Q: The target is a Pseudomonas type II toxin-antitoxin system antitoxin of the MqsA family: MKMKRECLCCGAPQGMARFEGRALEVSYQDLKRTVPGLAGWACSECNEVEFDTDSALRYAKAGDELIEDARQAVAEEMKRMRKRLNRTQKQMVAIAGGGHNAFSRYERAEVEPPRALWVLLTLLDRNPSLIQQVEQIAAEGAVKLDHLVAEKGKARLEY

The starting nanobody, numbered sequentially, is: DVQLVESGGGLVQPGGSLRLSCAASGDTFSLYNMGWYRQAPGKQRELVATIFSQGITFYADSVKGRFTISRDNAKNTVYLQMNSLRPEDTAVYYCNAKKGRLFSSSRDYWGQGTLVTVSS

Backbone model:
């Protein structure tokens, strides 16, 4: 039984070598997970890796689980930070905007929070006393925008 | 959202070759596992090849040794090189992108398909 074959990616005549029982990593951002017992073919010349059917399924599942775990970690941290600030999900919408369900969706890992929101919440987690100032800034911005829009409407009517 | 557009299909004689392309736009291409599926008349859609975001590949037994999947993240494109084509390879070939939660078909993105006909 042949343990080597031609690599169809780069053309090396004996480039693809059989492997079995190999552990390979899936990765997502900073998270990694080892998947053991994989089998397939690997090229020593171009680094092409091809899985057997069973190994491809196990590797794909592990990758999906890693992504789901990463999303759950973000959702749990969002919830922790909000609770430490002693605010409801509805109260947090006043800061972040979006629909009234936005924070519920972040905390259930249904939607990734925007990067700016993550940074703001992390700052508030480190400096909880800033929450009242942040809320005041958000409220003042909304009032200012209402005023600016109303002035546009008045100008249209006068002409 | 990701939009996928296949090209490269056509009529070819048995033993011939074709190269399919799938251009992706919208979202970050490098995070997706990409795949080629095919559907012959009267049959269910079947997986042909997958290329994981890390570049690792998988092939259905029926195409091993004849087809090669590759990706170019700089061009947001995935390719399927099909050699030694047989009449049973005749099908509409679809590009697929997967990102998101396990077992959610609503997270898959599909192209419109490109027809490959292998006929004498």
């Amino acid at each position: 039984m042949k343990m080597k074959r031609e690599c169809l990616c780069c053309g090396a005549p004996q480039g693809m070598a059989r492997f079995e029982g190999r552990a390979l990593e899936v990765s997502y951002q900073d998270l990694k997970r080892t998947v053991p017992g994989l089998a397939g073919w690997a090229c020593s010349e171009c680094n092409e890796v091809e899985f057997d059917t069973d190994s491809a399924l196990r590797y794909a599942k592990a990758g999906d689980e890693l992504i789901e775990d990463a999303r759950q970690a973000v959702a749990e941290e969002m919830k922790r930070m909000r609770k430490r600030l002693n605010r409801t999900q509805k109260q947090m919408v006043a800061i972040a905007g979006g629909g009234h369900n936005a924070f519920s969706r972040y905390e259930r890992a249904e939607v990734e929070p925007p990067r700016a929101l993550w940074v703001l919440l992390t700052l508030l987690d480190r400096n909880p006393s800033l929450i009242q100032q942040v809320e005041q800034i958000a409220a003042e911005g909304a009032v200012k925008l209402d005023h600016l829009v109303a002035e546009k409407g008045k100008a249209r009517l006068e002409y | 959202d990701v939009q996928l557009v296949e090209s490269g299909g056509g009529l070819v004689q048995p033993g011939g070759s074709l190269r399919l392309s799938c251009a992706a736009s919208g979202d970050t291409f490098s995070l997706y596992n990409m795949g080629w599926y095919r559907q012959a008349p009267g049959k269910q859609r079947e997986l042909v090849a997958t290329i994981f975001s890390q570049g690792i590949t998988f092939y259905a037994d029926s195409v091993k040794g004849r087809f090669t999947i590759s990706r170019d993240n700089a061009k947001n494109t995935v390719y399927l090189q099909m050699n030694s084509l047989r009449p049973e390879d005749t099908a509409v070939y679809y590009c697929n992108a997967k990102k998101g939660r396990l077992f959610s078909s609503s997270r898959d993105y599909w192209g419109q398909g490109t027809l490959v006909t292998v006929s004498s």

A: All structures and binding effects here come from computation, not experiment.

Q: Hypothetically, would F52L, T57I and F58H together leave this binder worse at binding the target, or better?

A: Much worse, by prediction, with no reliable pose. In the starting binder's CDR2, F52 packs against target F51, A56, Y59 and A60, T57 hydrogen-bonds to target E48, V49 and F51, and F58 rests on target D52, T53 and A56. Smaller side chains and a lost hydroxyl could each contribute.

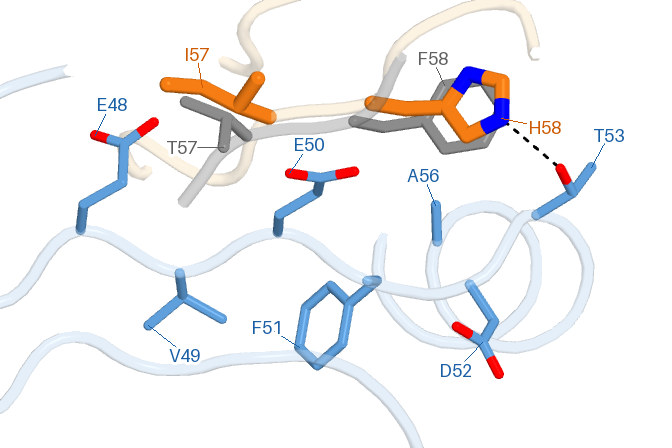
F58H and T57I beside target E48 to T53 and A56, with old side chains gray, new ones orange and target residues blue. The close-ups each come from a single predicted structure, whose polar contacts are dashed; the text goes by what most predictions agree on, which may be fewer bonds.

Q: Should S104G be avoided?

A: On this baseline, yes: predicted binding drops sharply and the pose becomes uncertain. Binder S104, in CDR3, has no stable target contact, so contacts don't explain the loss.

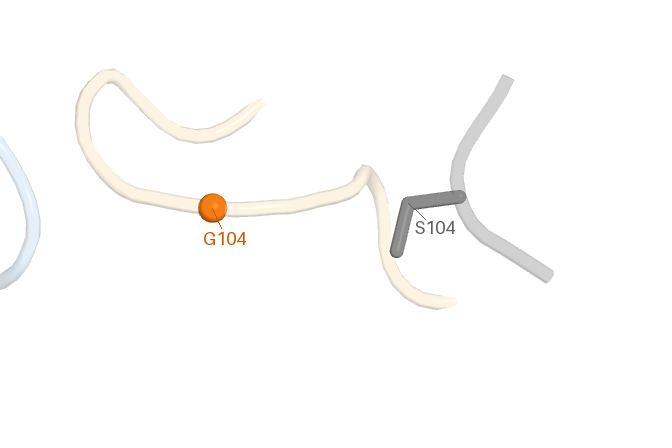
S104G overlaid on the earlier pose, with no target residue near enough to draw.

Q: F58L, Y59W and L102F: good idea or bad?

A: Bad; predicted binding drops, and no dependable pose emerges. The changes replace binder F58's ring and enlarge binder Y59, which lies against target E50, while binder L102 has no consistent contact to lose. Their effects can't be separated.

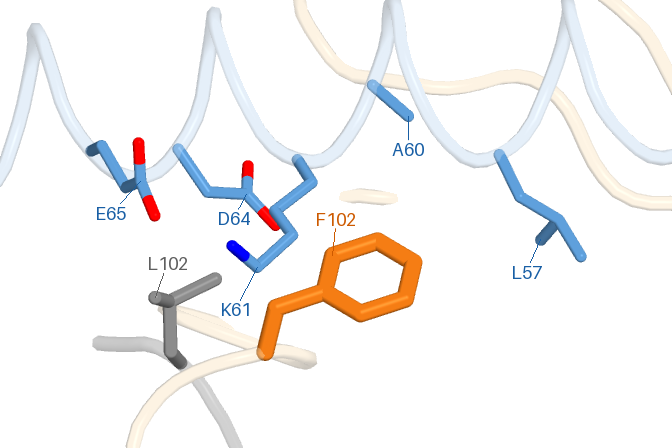
L102F near target L57, A60, K61, D64 and E65.

Q: How does the variant with F58K, R101F and L102V compare with the baseline?

A: It falls far short in predicted affinity and has no trustworthy pose. Binder R101 only grazes target R71 beforehand, so swapping binder F58's packing ring for a flexible, charged lysine is a plausible but unproven cause.

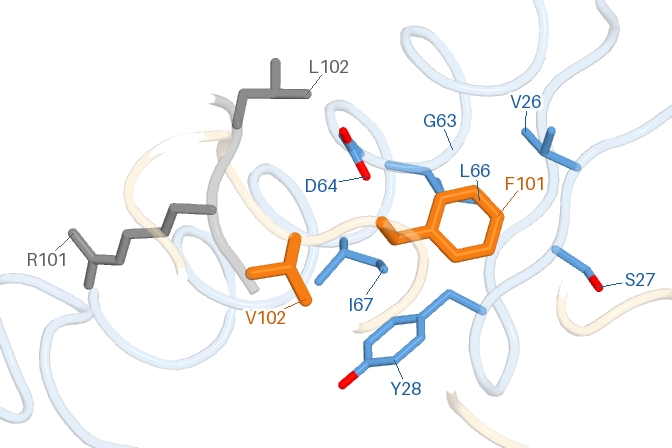
R101F and L102V overlaid on the earlier pose, near target V26 to Y28, D64 and I67.

Q: Is complex formation favoured or disfavoured by I56P?

A: Strongly favoured, in the prediction, and this becomes the baseline. Proline keeps isoleucine's packing on target V49 and F51 but loses target Y59. Binder Q54 gains a hydrogen bond to target S27's backbone, and binder F103 settles against target R71. Proline restricts the backbone, so it may hold CDR2 in a shape that fits the target's strands.

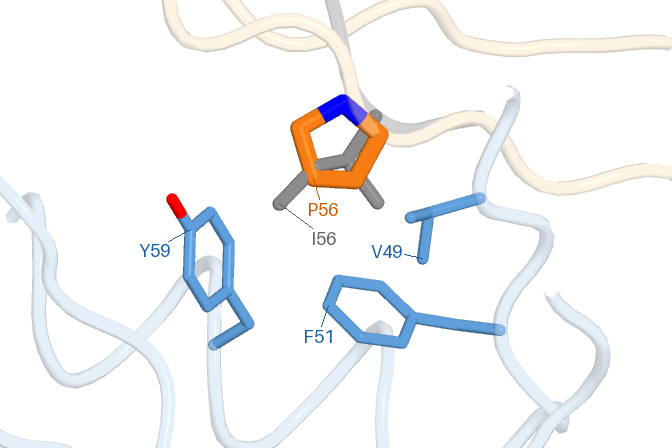
I56P beside target V49, F51 and Y59.

Q: With P56 in place, rate S104G as positive, negative or null for affinity.

A: Null, most likely, so the baseline stays. The glycine just brushes target E112, and the backbones of binder G100 and R101 gain hydrogen bonds to target Y28. A change's effect evidently can depend on the rest of the binder.

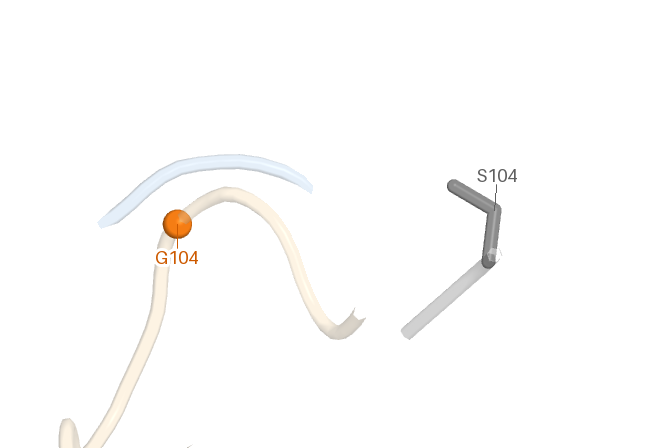
S104G with the old binder overlaid on the new pose and no target residue near enough to draw.

Q: Would F58N weaken the binder's hold on the target or strengthen it?

A: Neither, by prediction, and it isn't kept. Asparagine retains contact with target A56 and trades the ring's packing on target D52 and T53 for hydrogen bonds to T53 and the target F51 backbone. The polar contacts seem to compensate.

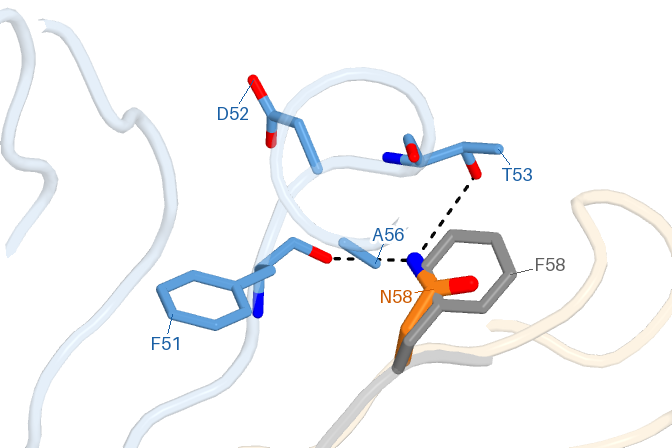
F58N beside target F51, D52, T53 and A56.

Q: Should S105P be avoided?

A: Not necessarily; it is predicted to be neutral, leaving the baseline unchanged. This CDR3 position goes from no lasting contact to a glancing one with target R71.

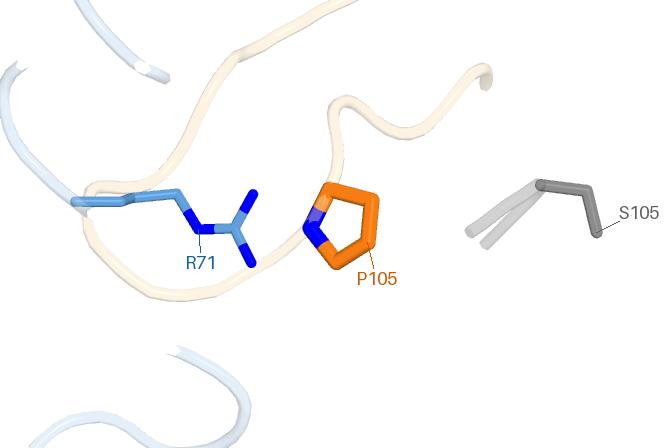
S105P near target R71, with the old binder overlaid on the new pose.

Q: F58N, R101G and S105P together: good idea or bad?

A: Neither, really; predicted binding holds steady, as does the baseline. Binder N58 makes the same hydrogen bonds, P105 has no regular contact, and G101 skims target Y28, I67 and R71. The arginine has no stable contact here, which may explain why it is dispensable.

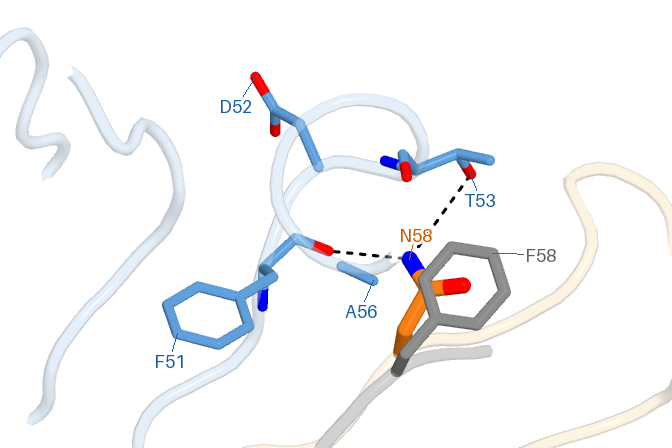
F58N beside target F51 to T53 and A56.

Q: How does the variant with G55K, T57S and R107S compare?

A: It falls short of the baseline in the prediction. Binder S57 keeps threonine's hydrogen bonds, position 55 still only grazes target V49, and 107 stays clear. Binder T68 even gains contact with target C9, so the contacts leave the drop unexplained.

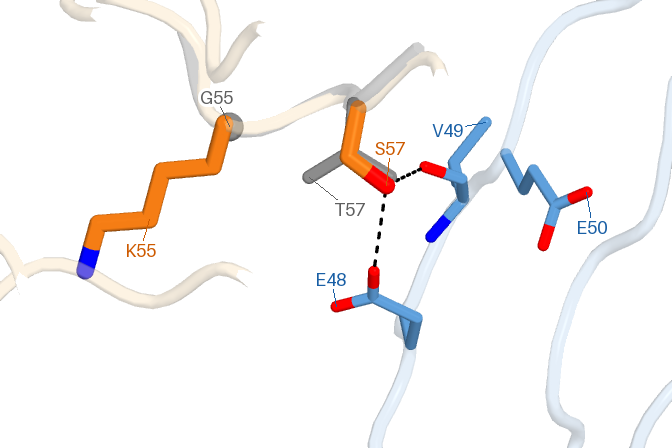
T57S and G55K near target E48, V49 and E50.

Q: Is complex formation favoured or disfavoured by Q54L, K99L and F103E?

A: Strongly disfavoured, by computation, with no reliable pose. Leucine cannot reproduce binder Q54's side-chain hydrogen bonds to target S27 and Y59, and glutamate removes the ring lying on target R71. Binder K99 only brushes target I67, so the other two are likelier causes.

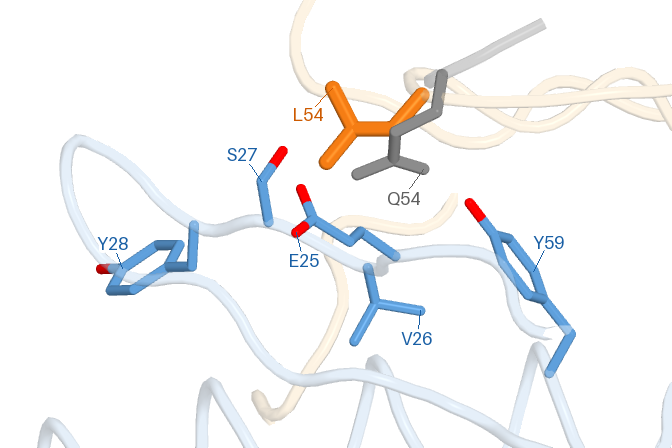
Q54L overlaid on the earlier pose, near target E25 to Y28 and Y59.

Q: Rate F52L, R101Y and F103D for affinity.

A: Strongly negative, most likely. The pose shifts, and binder L52 keeps only target Y59 of the ring's four partners. Binder Y101 packs widely, including on target V26, Y59 and I67, and D103's backbone bonds to target D64. But binder Q54 loses the target S27 backbone, and F58 loses target D52 and T53. New contacts apparently don't offset a loosened CDR2.

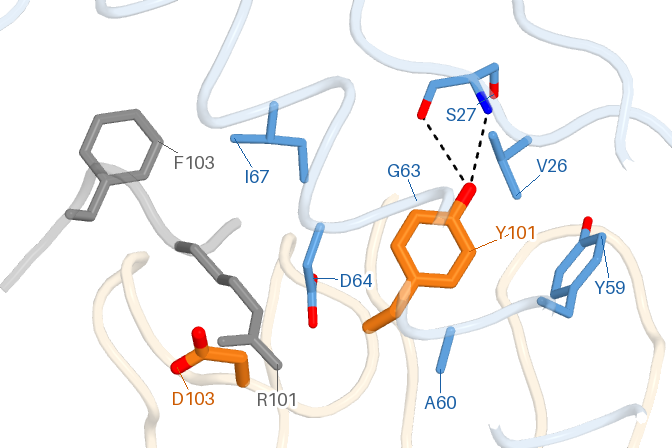
R101Y and F103D near target V26, S27, Y59, D64 and I67, with the old binder overlaid on the new pose.

Q: With F58N, L102Y and S105P, would the nanobody be worse at binding the target, or better?

A: Better, by prediction, and all three enter the baseline. Binder N58 forms its hydrogen bonds, while P105 makes no steady contact. Binder residue 102 leaves target R71 to pack on A60 and bond through its backbone to D64. Binder F103 moves onto target L57, A60 and K61, and R101 gains target I67 and a salt bridge with E68. CDR2's contacts shift too: P56 gains target Y59, and F52 loses target F51. F58N and S105P are each neutral alone, so L102Y may be what reseats CDR3 along this helix, though it is never isolated.

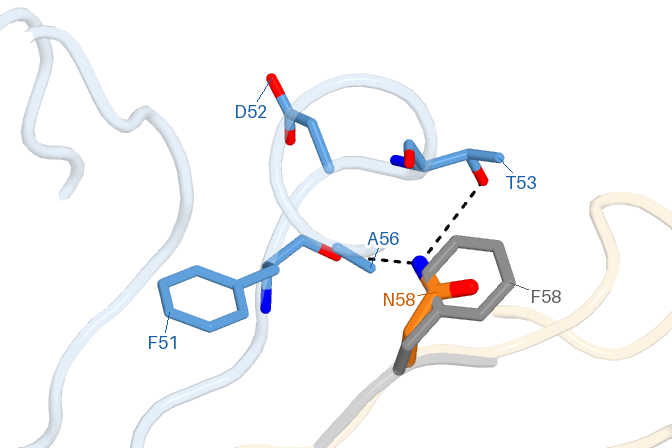
F58N next to target F51, D52, T53 and A56.

Q: Should Q54Y, P56V and N58F be avoided?

A: As a set, yes; predicted binding drops steeply. Binder Y54 packs on target Y59 without glutamine's hydrogen bonds, V56 keeps only target F51, and F58 swaps hydrogen bonds for packing. Binder F52 also loses target A56 and Y59, suggesting that CDR2's fit deteriorates as a whole.

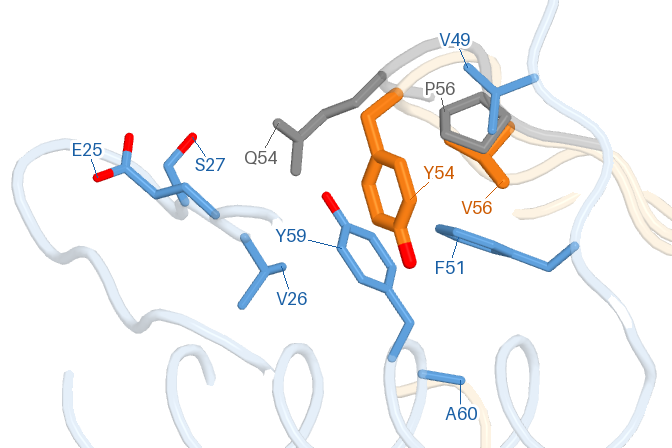
Q54Y and P56V near target E25 to S27, V49, F51, Y59 and A60.

Q: T57L, G100E and F103H: good idea or bad?

A: Bad; predicted affinity falls and the pose shifts. Binder L57 keeps the backbone pairing with target V49 and F51 but lacks a hydroxyl for target E48. Binder E100 packs on target I67, while H103 leaves the L57, A60 and K61 patch, and R101 loses target D64 and I67. Either loop could be responsible.

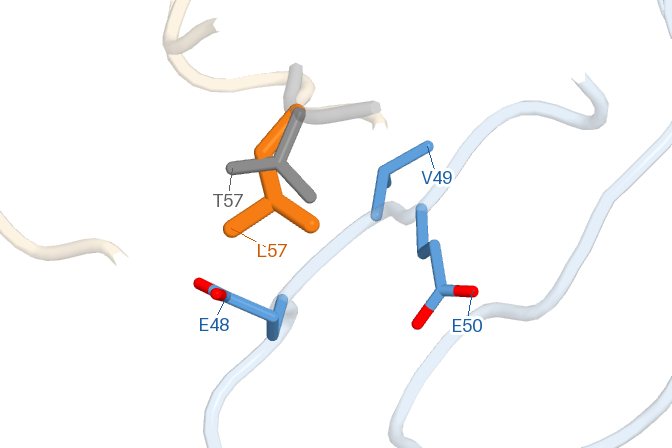
T57L beside target E48, V49 and E50.

Q: How does the variant with N58F, Y102L and R107L compare?

A: It falls short of the baseline in predicted affinity. Binder F58 regains its old packing, and position 107 stays clear. Binder L102 leaves target A60 and D64 for Y28, I67, A70 and R71, and R101 loses target D64 and I67. This fits tyrosine positioning CDR3, without proving it.

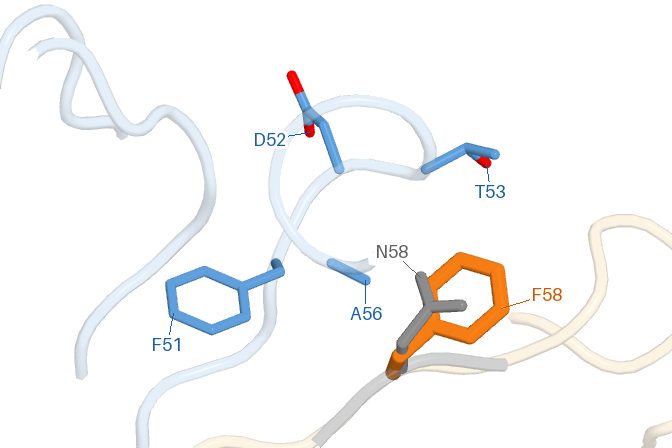
N58F beside target F51 to T53 and A56.

Q: Is complex formation favoured or disfavoured by Y102L, S104G and S106P?

A: Disfavoured, by prediction, and the pose is different. Binder L102 now lies on target R22, A42, N47 and V49, G104 loses serine's faint contact with target D64, and P106 newly packs on target Y59. Losing the tyrosine again accompanies a displaced CDR3, though the other changes may contribute.

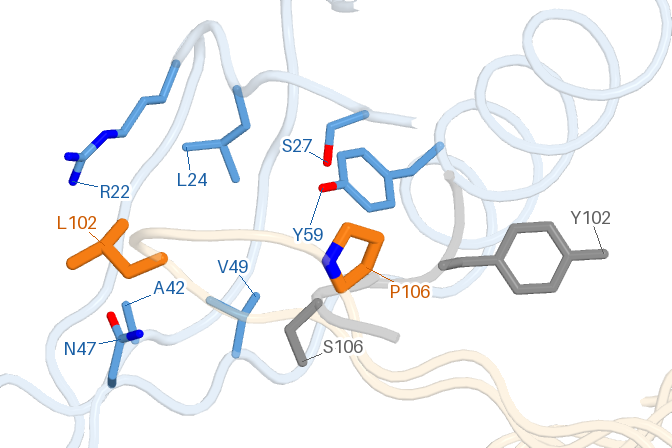
Y102L and S106P near target R22, A42, N47, V49 and Y59, with the old binder overlaid on the new pose.

Q: Which design is best overall?

A: The one carrying I56P, F58N, L102Y and S105P. It is predicted to bind far better than the start, with a confidently modelled interface: DVQLVESGGGLVQPGGSLRLSCAASGDTFSLYNMGWYRQAPGKQRELVATIFSQGPTNYADSVKGRFTISRDNAKNTVYLQMNSLRPEDTAVYYCNAKKGRYFSPSRDYWGQGTLVTVSS

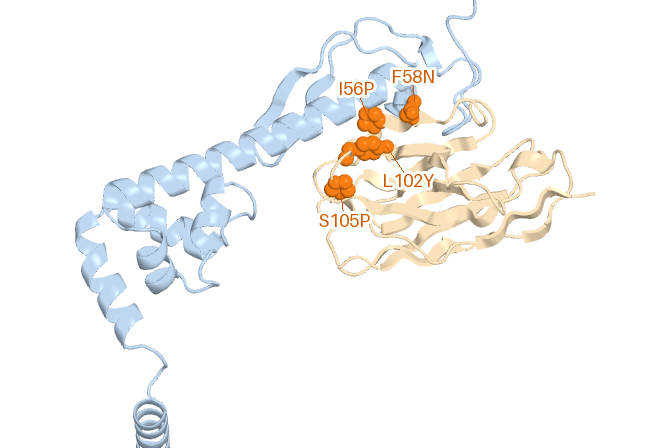
The final complex, with the target pale blue, the binder pale orange and the changed side chains as orange spheres.

Q: What does this target want from a binder?

A: The predictions favour a CDR2 fitted to the target's strands and neighbouring helix. Proline at binder 56, on target V49, F51 and Y59, gives the only isolated gain. Around it, the favoured binder has an aromatic ring at 52 against the helix, glutamine at 54 bonding to target S27 and Y59, and threonine at 57 bonding to target E48 while its backbone pairs with V49 and F51. Position 58 accepts phenylalanine or asparagine, and binder Y59 rests on target E50.

In CDR3, they favour aromatics at 102 and 103 against target L57, A60 and K61, with backbone bonds to D64, and arginine at 101 pairing with target E68, despite the like charge of R71 nearby. Position 105 takes serine or proline.

They argue against shrinking binder F52, removing the polar groups at 54 or 57, returning 102 to leucine, or making 103 polar, although all these warnings come from combined changes.